The binder covers a patch on a thioredoxin family protein from Chitinophagaceae, where nonpolar side chains from several strands and a short helix are bordered by polar loops. The binder is a helical miniprotein of 63 residues.

Target sequence: MRKMAAFIFSTLSFLLTTTIVTAQLRSYEISTDAENGSKVLKGLLTRADIQNDTAFKWFNDNMKLGQVNAAAVDAFKKHQQGIQLVVFGGTWCEDTQNLLPVFYRLIDKSNFPDSSITLIGVDRPKTTLYNLHKAFNVTKAPTFIVLKDGKEVGRVEEYGKYGQIDKELGEIVASIQ

Starting binder: MTLKEKAKKLVEAYGDGPEAKIVRVLVKFMDAGLDEEIDEELEESYKDALDELLAKAKKKKKQ

Predicted starting complex, target first:
Amino acid sequence: MRKMAAFIFSTLSFLLTTTIVTAQLRSYEISTDAENGSKVLKGLLTRADIQNDTAFKWFNDNMKLGQVNAAAVDAFKKHQQGIQLVVFGGTWCEDTQNLLPVFYRLIDKSNFPDSSITLIGVDRPKTTLYNLHKAFNVTKAPTFIVLKDGKEVGRVEEYGKYGQIDKELGEIVASIQ
Amino acid sequence: MTLKEKAKKLVEAYGDGPEAKIVRVLVKFMDAGLDEEIDEELEESYKDALDELLAKAKKKKKQ
Repeated sequence: MRKMAAFIFSTLSFLLTTTIVTAQLRSYEISTDAENGSKVLKGLLTRADIQNDTAFKWFNDNMKLGQVNAAAVDAFKKHQQGIQLVVFGGTWCEDTQNLLPVFYRLIDKSNFPDSSITLIGVDRPKTTLYNLHKAFNVTKAPTFIVLKDGKEVGRVEEYGKYGQIDKELGEIVASIQ
Repeated sequence: MTLKEKAKKLVEAYGDGPEAKIVRVLVKFMDAGLDEEIDEELEESYKDALDELLAKAKKKKKQ
């Protein structure tokens, strides 16, 4: 009886100590879009900040839709060295909701490293933390910027010139010497 | 303080977090942009971004 009670107490104490979570400062702010009431993430995001939040069910739902351009996949596989992608999007934005999953299908199919992707959330005025929207000259959401060794080699804004952002991003990357 | 000195301080202050990642990207982007003779408004936007990141790092240090 006492040996079982001591074991239970020790196990419970261990469980209580393992649930102590250190508070960490987020690299983004949370707000509500005044026009459509959706949850807004403004600042520096990871894919998980969108994918793992039930407010953004559109991400996983739309990841299941469609195929990715095969030539773009090939270009991204061949041209990963020295490439950084800077992506501005709005979680409130229907175009972002449609296009960000297209982008991440391309990333997944090409096995492009997440460490080389910077994801930035903007509010409806297309502003973000640290004046980054001005620093990268971004006025539209989504915007996908391709950098080679820091130099911008191209960008796709919203639906781009074909309505096929994967194809257009593939062409930009394939043009890199 | 030069852009390179600001970047070094910011990487040290943020370690490997998302702010450190954007600082490294932004410094390379600004260096490439400055080589292409950008206008003063865009150059000032680069400096403002680094200054805001530095200000946040100082607040984080005091906490």

The binder's second helix lays Ile22, Leu26 and Phe29 across target Leu44, Leu132, Phe136 and Leu147, while its third helix runs past target Tyr130, Asn131, Lys134 and Ala135. All structures and outcomes here are computed, and none comes from an experiment. Each variant is compared with the parent sequence, the best design up to that point.

## Variant 1

Ile22Lys + Phe29Tyr + Ser45Ile gives a far poorer predicted binder, with no reliable placement on the target. Binder Ile22 had nestled among target Leu44, Thr118, Leu132 and Phe136. Burying a charge there is a plausible cause, though the three swaps cannot be separated. The starting sequence remains the parent.

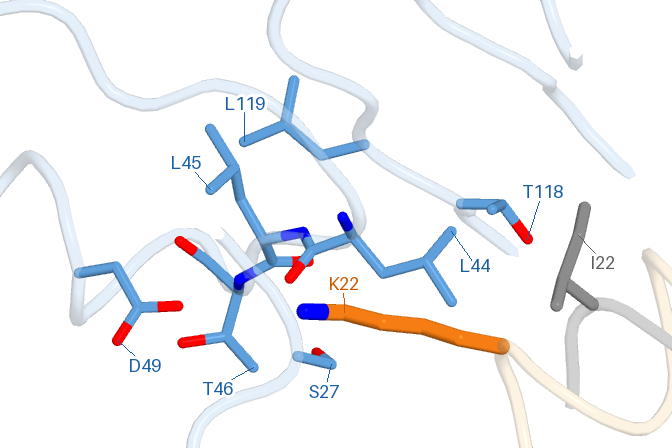
Ile22Lys near target Leu44 and Thr118, with the old side chain gray, the new one orange and target residues blue. The close-ups each come from a single predicted structure, whose polar contacts are dashed; the text follows the consensus of the predictions, so the two can differ.

## Variant 2

Arg24Lys + Phe29Tyr + Lys56Gln is predicted to strengthen binding, and becomes the parent sequence. Binder Tyr29 keeps the ring contacts with target Phe136 and Leu147. Gln56 still rests against target Tyr130 but lacks the lysine's hydrogen bond, and position 24 has no lasting contact either way. These contacts do not explain the gain.

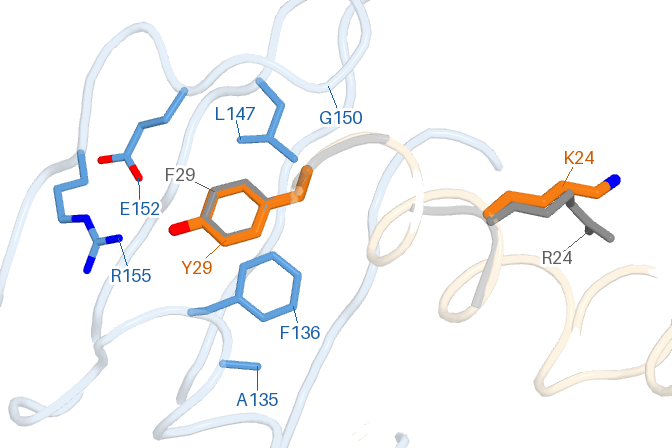
Phe29Tyr and Arg24Lys, with target Phe136, Leu147 and Glu152.

## Variant 3

Leu26Ile is expected to hurt badly and is dropped. Binder Leu26, in the second helix, lies against target Phe136, whereas the isoleucine version cannot be docked with confidence. Both residues are equally large and greasy, so branching next to the backbone may be the wrong shape here.

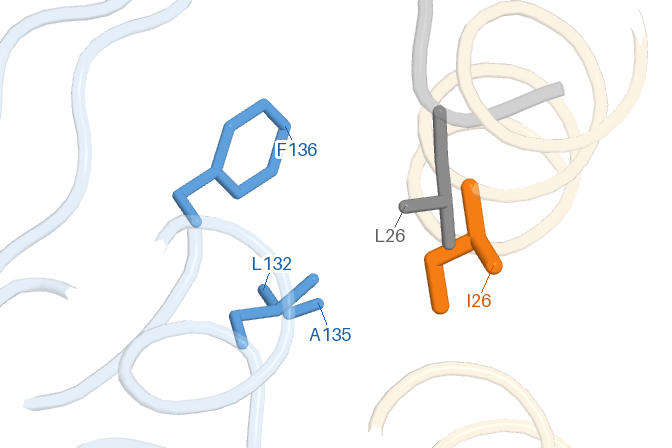
Leu26Ile beside target Leu132, Ala135 and Phe136.

## Variant 4

Met30Gln makes a much poorer predicted binder, so the parent stands. Neither residue holds a steady target contact, yet binder Tyr29 leaves target Phe136 and Leu147, and Ala32 leaves target Lys151. A new salt bridge from binder Lys21 to target Asp114 does not compensate. The methionine may support the helix's position indirectly.

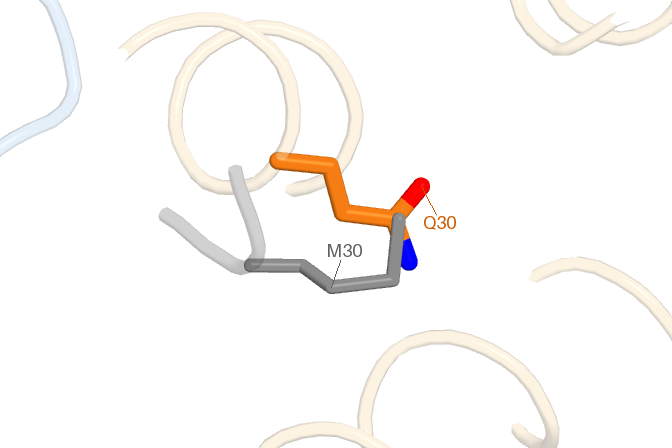
Met30Gln, with no target residue near enough to draw.

## Variant 5

Leu26Phe is predicted to weaken binding sharply and is set aside. The leucine's contact with target Phe136 gives way to an uncertain complex. An aromatic partner might seem to suit that residue, but a rigid ring probably does not fit the available space.

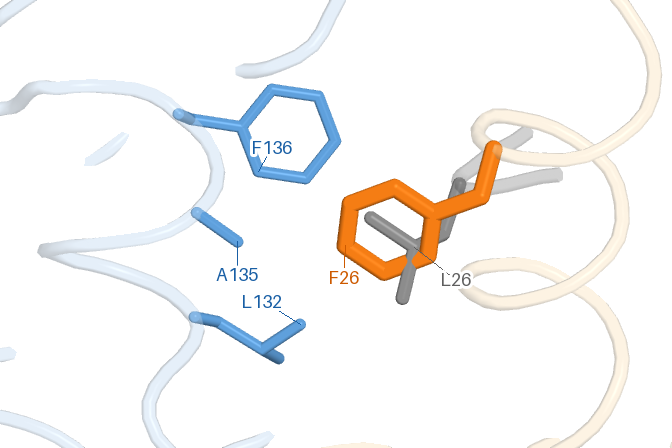
Leu26Phe, laid onto the earlier design's pose, with target Leu132, Ala135 and Phe136.

## Variant 6

Leu53Glu is expected to hurt greatly and is not kept. The glutamate, in the third helix, still meets target Tyr130, but the binder shifts. Its Lys21 loses a hydrogen bond to the backbone of target Ile117, and its Glu52 no longer lies against Tyr130. A carboxylate is likely a poor replacement for leucine against an aromatic ring.

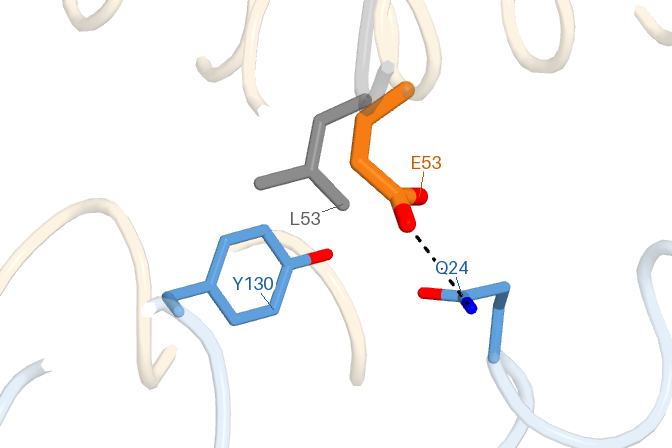
Leu53Glu with target Gln24 and Tyr130, the old binder laid onto the new pose.

## Variant 7

Glu19Leu + Tyr29Glu + Leu42Asp yields a far poorer predicted binder, leaving the parent unchanged. Binder Leu19 extends from target Leu44 to Ser27 and Tyr130, but Glu29 only grazes target Phe136 and Leu147, and Asp42 gives up the leucine's faint contact with target Lys134 and Ala135. Trading a ring for a charge on a nonpolar surface is a likely, though unisolated, cost.

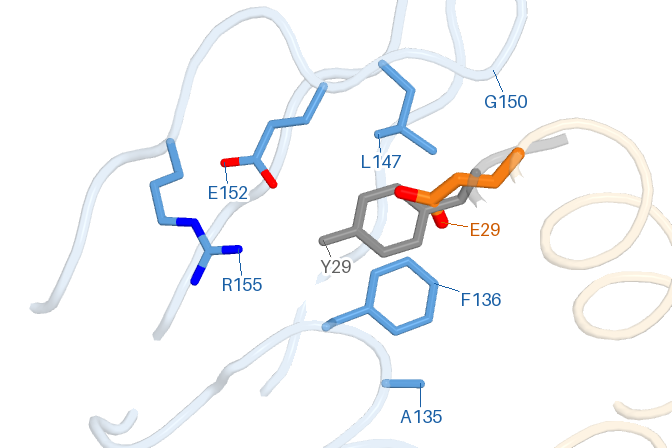
Tyr29Glu near target Phe136, Leu147 and Gly150.

## Variant 8

With Lys21Met + Tyr29Phe + Glu52Gln, predicted binding weakens severely, and the swaps are discarded. No dependable complex emerges. Methionine cannot make binder Lys21's side-chain hydrogen bond to the backbone of target Ile117, and glutamine removes the charge that binder Glu52 presents to the backbone of target Tyr130 and Asn131. Either could matter, as could the lost tyrosine hydroxyl.

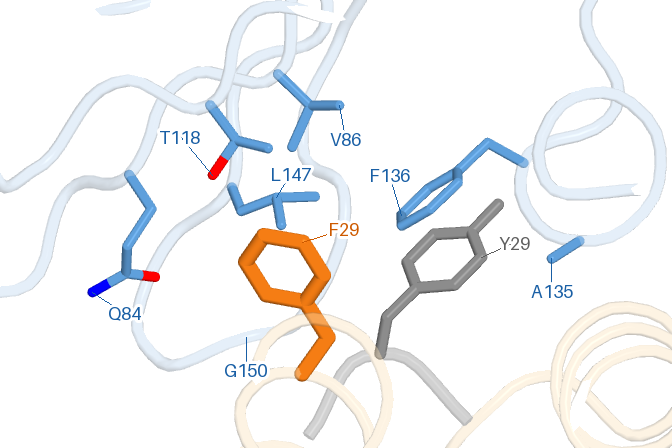
Tyr29Phe among target Val86, Phe136 and Leu147.

## Variant 9

Lys28Leu + Asp48Ile + Leu53Ile is a poorer predicted binder and goes no further. Binder position 28 stays marginal, near target Asp149 and Gly150, and Ile53 maintains contact with target Tyr130. Ile48 loses the aspartate's contact with target Asn131, while binder Ser45 leaves target Lys134. A looser third helix may account for the decline.

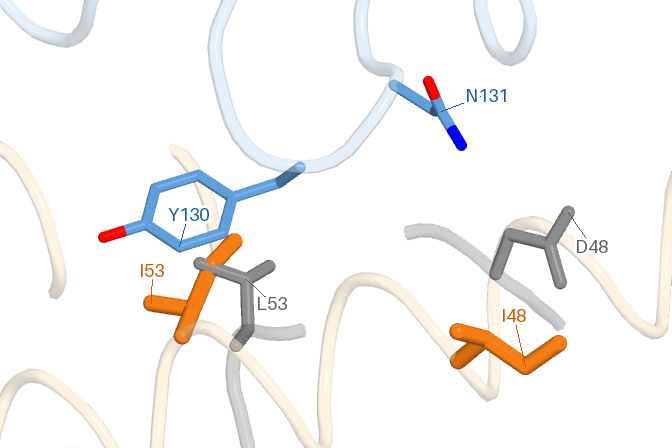
Leu53Ile and Asp48Ile, with target Tyr130 and Asn131.

## Variant 10

Ile22Phe is expected to hurt heavily, and the isoleucine stays. It sits among target Leu44, Leu132 and Phe136, and with phenylalanine the binder finds no convincing position. Since the lysine-containing variant also failed to dock, this spot seems to need a nonpolar side chain of modest size.

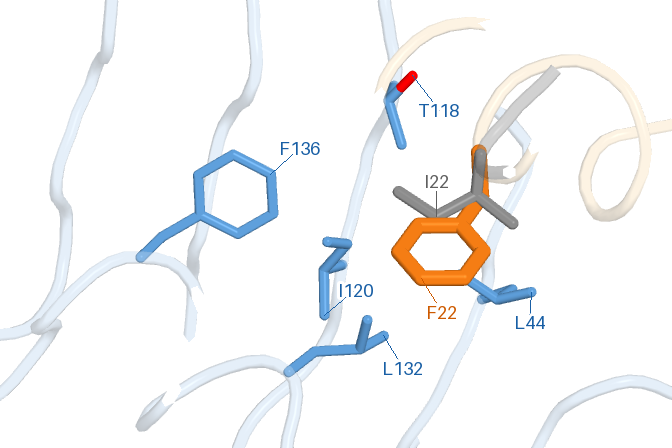
Ile22Phe surrounded by target Leu44, Thr118, Ile120, Leu132 and Phe136.

## Variant 11

Lys21Arg + Leu42Ile + Asp48Leu is predicted to weaken binding and is not adopted. Binder Arg21 keeps the bond to the backbone of target Ile117 and adds a hydrogen bond and salt bridge with target Asp114. Position 42 stays peripheral, Leu48 loses target Asn131, and binder Tyr29 comes away from target Phe136 and Leu147. The polar gains apparently do not offset these losses.

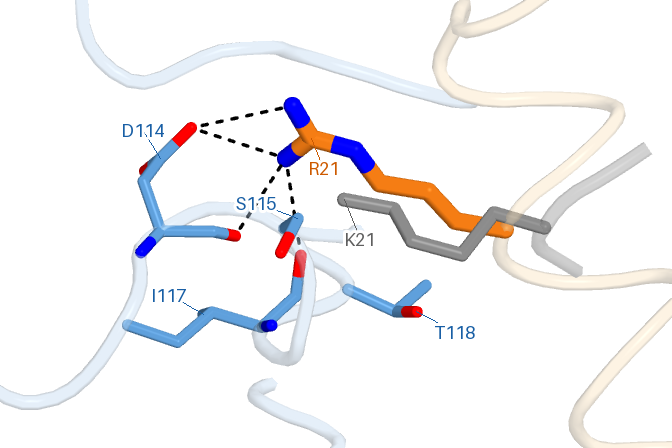
Lys21Arg beside target Asp114, Ser115 and Ile117.

## Variant 12

Glu52Tyr produces a poorer predicted binder, so the glutamate is retained. The tyrosine lies against target Tyr130 and Asn131 but forms none of the glutamate's hydrogen bonds to their backbone. This loop seems to value a hydrogen-bond acceptor in the right place over a broad ring.

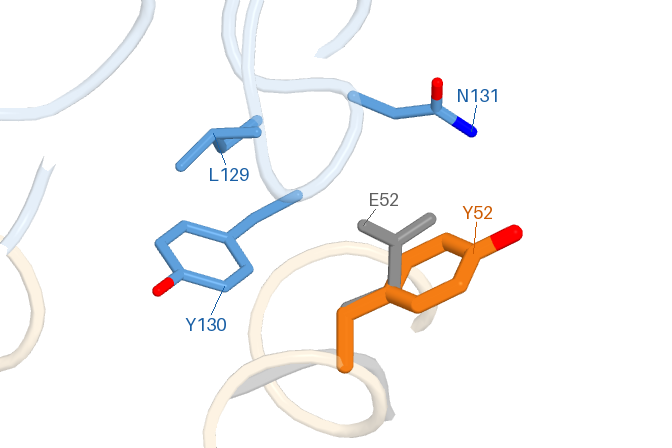
Glu52Tyr with target Leu129, Tyr130 and Asn131.

## Variant 13

Leu26Tyr is predicted to weaken binding greatly and is rejected. The binder, whose leucine had touched target Phe136, again has no trustworthy placement. Tyrosine brings the bulk of phenylalanine plus a hydroxyl, consistent with a site fitted closely to leucine.

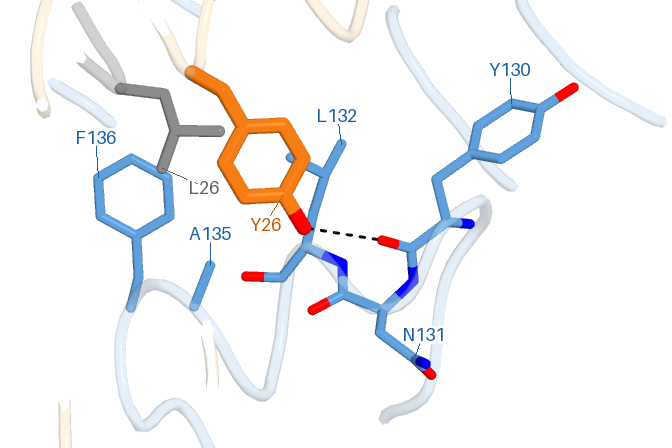
Leu26Tyr near target Leu132, Ala135 and Phe136.

## Variant 14

Leu26Asn + Leu42Ile + Lys59Leu is expected to hurt severely, and the parent carries on. The complex is too uncertain to read. In the parent, binder Leu42 only brushes target Lys134 and Ala135, and Lys59 has no stable contact. Suspicion therefore falls on the polar asparagine facing target Phe136, although it is not tested alone.

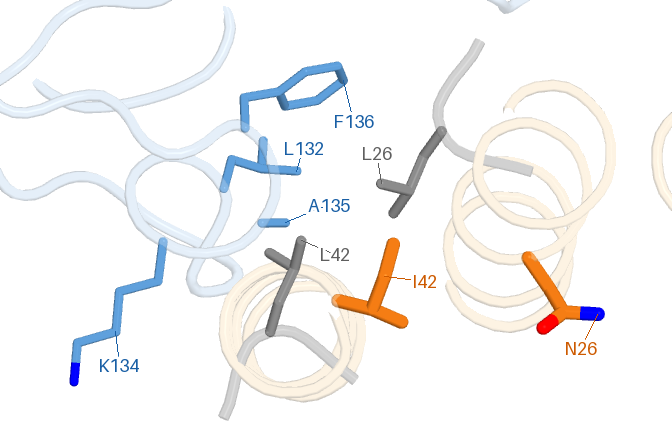
Leu26Asn and Leu42Ile, laid onto the earlier design's pose, with target Lys134, Ala135 and Phe136.

## Variant 15

Lys21Asn + Leu42Val + Gln63Val is a much poorer predicted binder and is left behind. Binder Asn21 only skims the target around Asp114 and Ser115 and loses the bond to the Ile117 backbone, perhaps because it is too short. The other swaps trim contacts that were already faint, with target Lys134 and Leu25.

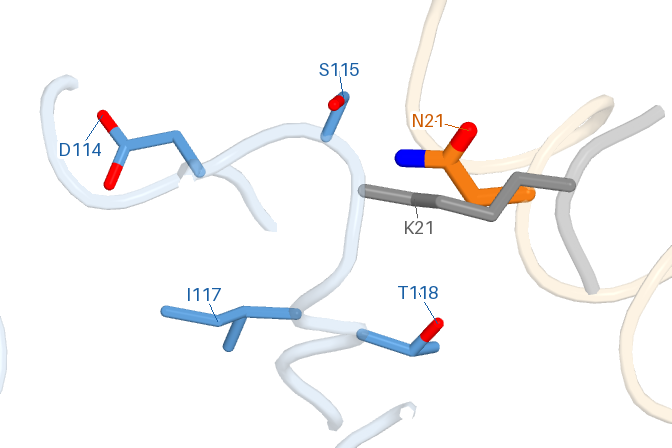
Lys21Asn facing target Asp114, Ser115, Ile117 and Thr118.

## Variant 16

Under Glu19Lys, predicted binding is far weaker, so the parent is unchanged. Binder Glu19 lies in the loop before the second helix and touches target Leu44. Reversing its charge leaves no credible docking, which suggests that this edge disfavors a long, positive side chain.

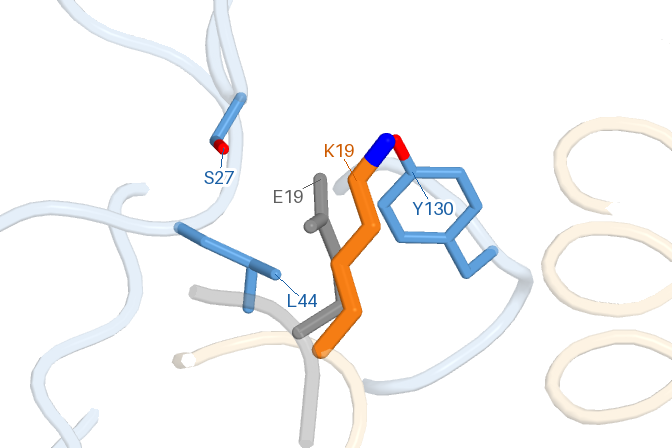
Glu19Lys, laid onto the earlier design's pose, with target Ser27, Leu44 and Tyr130.

## Variant 17

Glu19Asp is expected to help and becomes the parent sequence. The shorter acid trades target Leu44 for Gln24 and Leu25, hydrogen-bonding to the Leu25 backbone. Binder Ala13 and Tyr14 also engage target Ala23. Keeping the negative charge on a shorter side chain may place it better for hydrogen bonding.

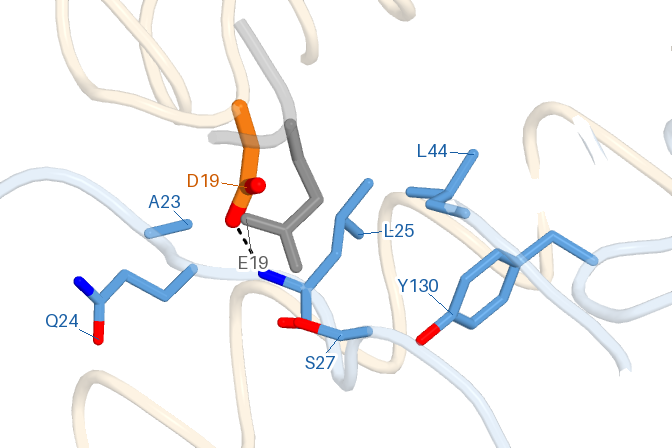
Glu19Asp with target Ala23, Gln24, Leu25, Ser27 and Leu44.

## Variant 18

Gly33Lys + Ser45Ile gives a better predicted binder and is carried forward. Where the serine touched target Lys134, binder Ile45 also covers target Ala135, and its backbone hydrogen-bonds to target Asn131. Position 33 makes no steady contact before or after. Binder Asp19 now bonds to target Ser27 and touches Leu44, while the Ala13 and Tyr14 contacts vanish. The added nonpolar surface is a reasonable explanation, but neither swap is isolated.

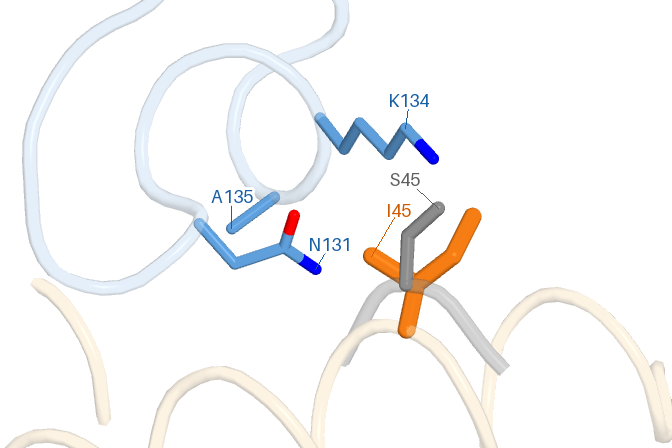
Ser45Ile against target Asn131, Lys134 and Ala135.

## What this target wants

The best design is variant 18, a far better predicted binder than the start, with a confidently modelled interface. It carries Glu19Asp + Arg24Lys + Phe29Tyr + Gly33Lys + Ser45Ile + Lys56Gln.

Final binder: MTLKEKAKKLVEAYGDGPDAKIVKVLVKYMDAKLDEEIDEELEEIYKDALDELLAQAKKKKKQ

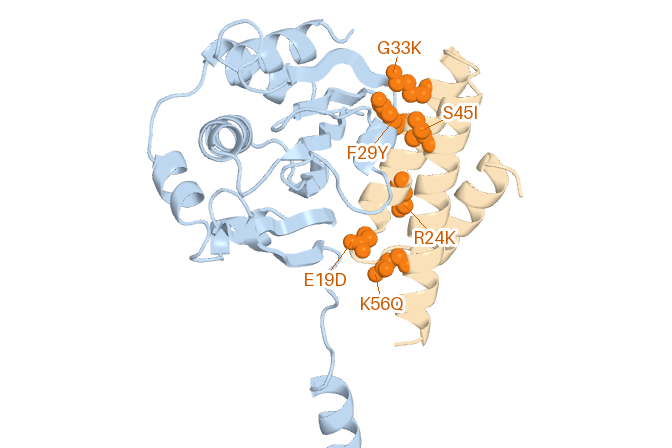
The final complex, with the target pale blue, the binder pale orange and side chains that differ from the start as orange spheres.

The predictions favor a closely fitted nonpolar core on the binder's second helix: Ile22 against target Leu44 and Leu132, Leu26 against target Leu132 and Phe136, and a ring at 29 over target Phe136 and Leu147. In the final model, Tyr29 also hydrogen-bonds to target Glu152. On the third helix, they favor Leu53 against target Tyr130 and, less certainly, Ile45 over target Lys134 and Ala135.

Around this core they favor polar side chains of the right reach. Binder Asp19 meets target Ser27, Lys21 bonds to the backbone of target Asp114 and Ile117, and Glu52 bonds to the backbone of target Tyr130 and Asn131.

In the binder, the predictions argue against aromatic rings at 22, 26 or 52, isoleucine at 26, lysine at 19, glutamate at 53 and glutamine in place of Met30, even though that methionine has no steady target contact. Combined swaps also cast doubt on charges at 22 or 29 and on nonpolar replacements for Asp48.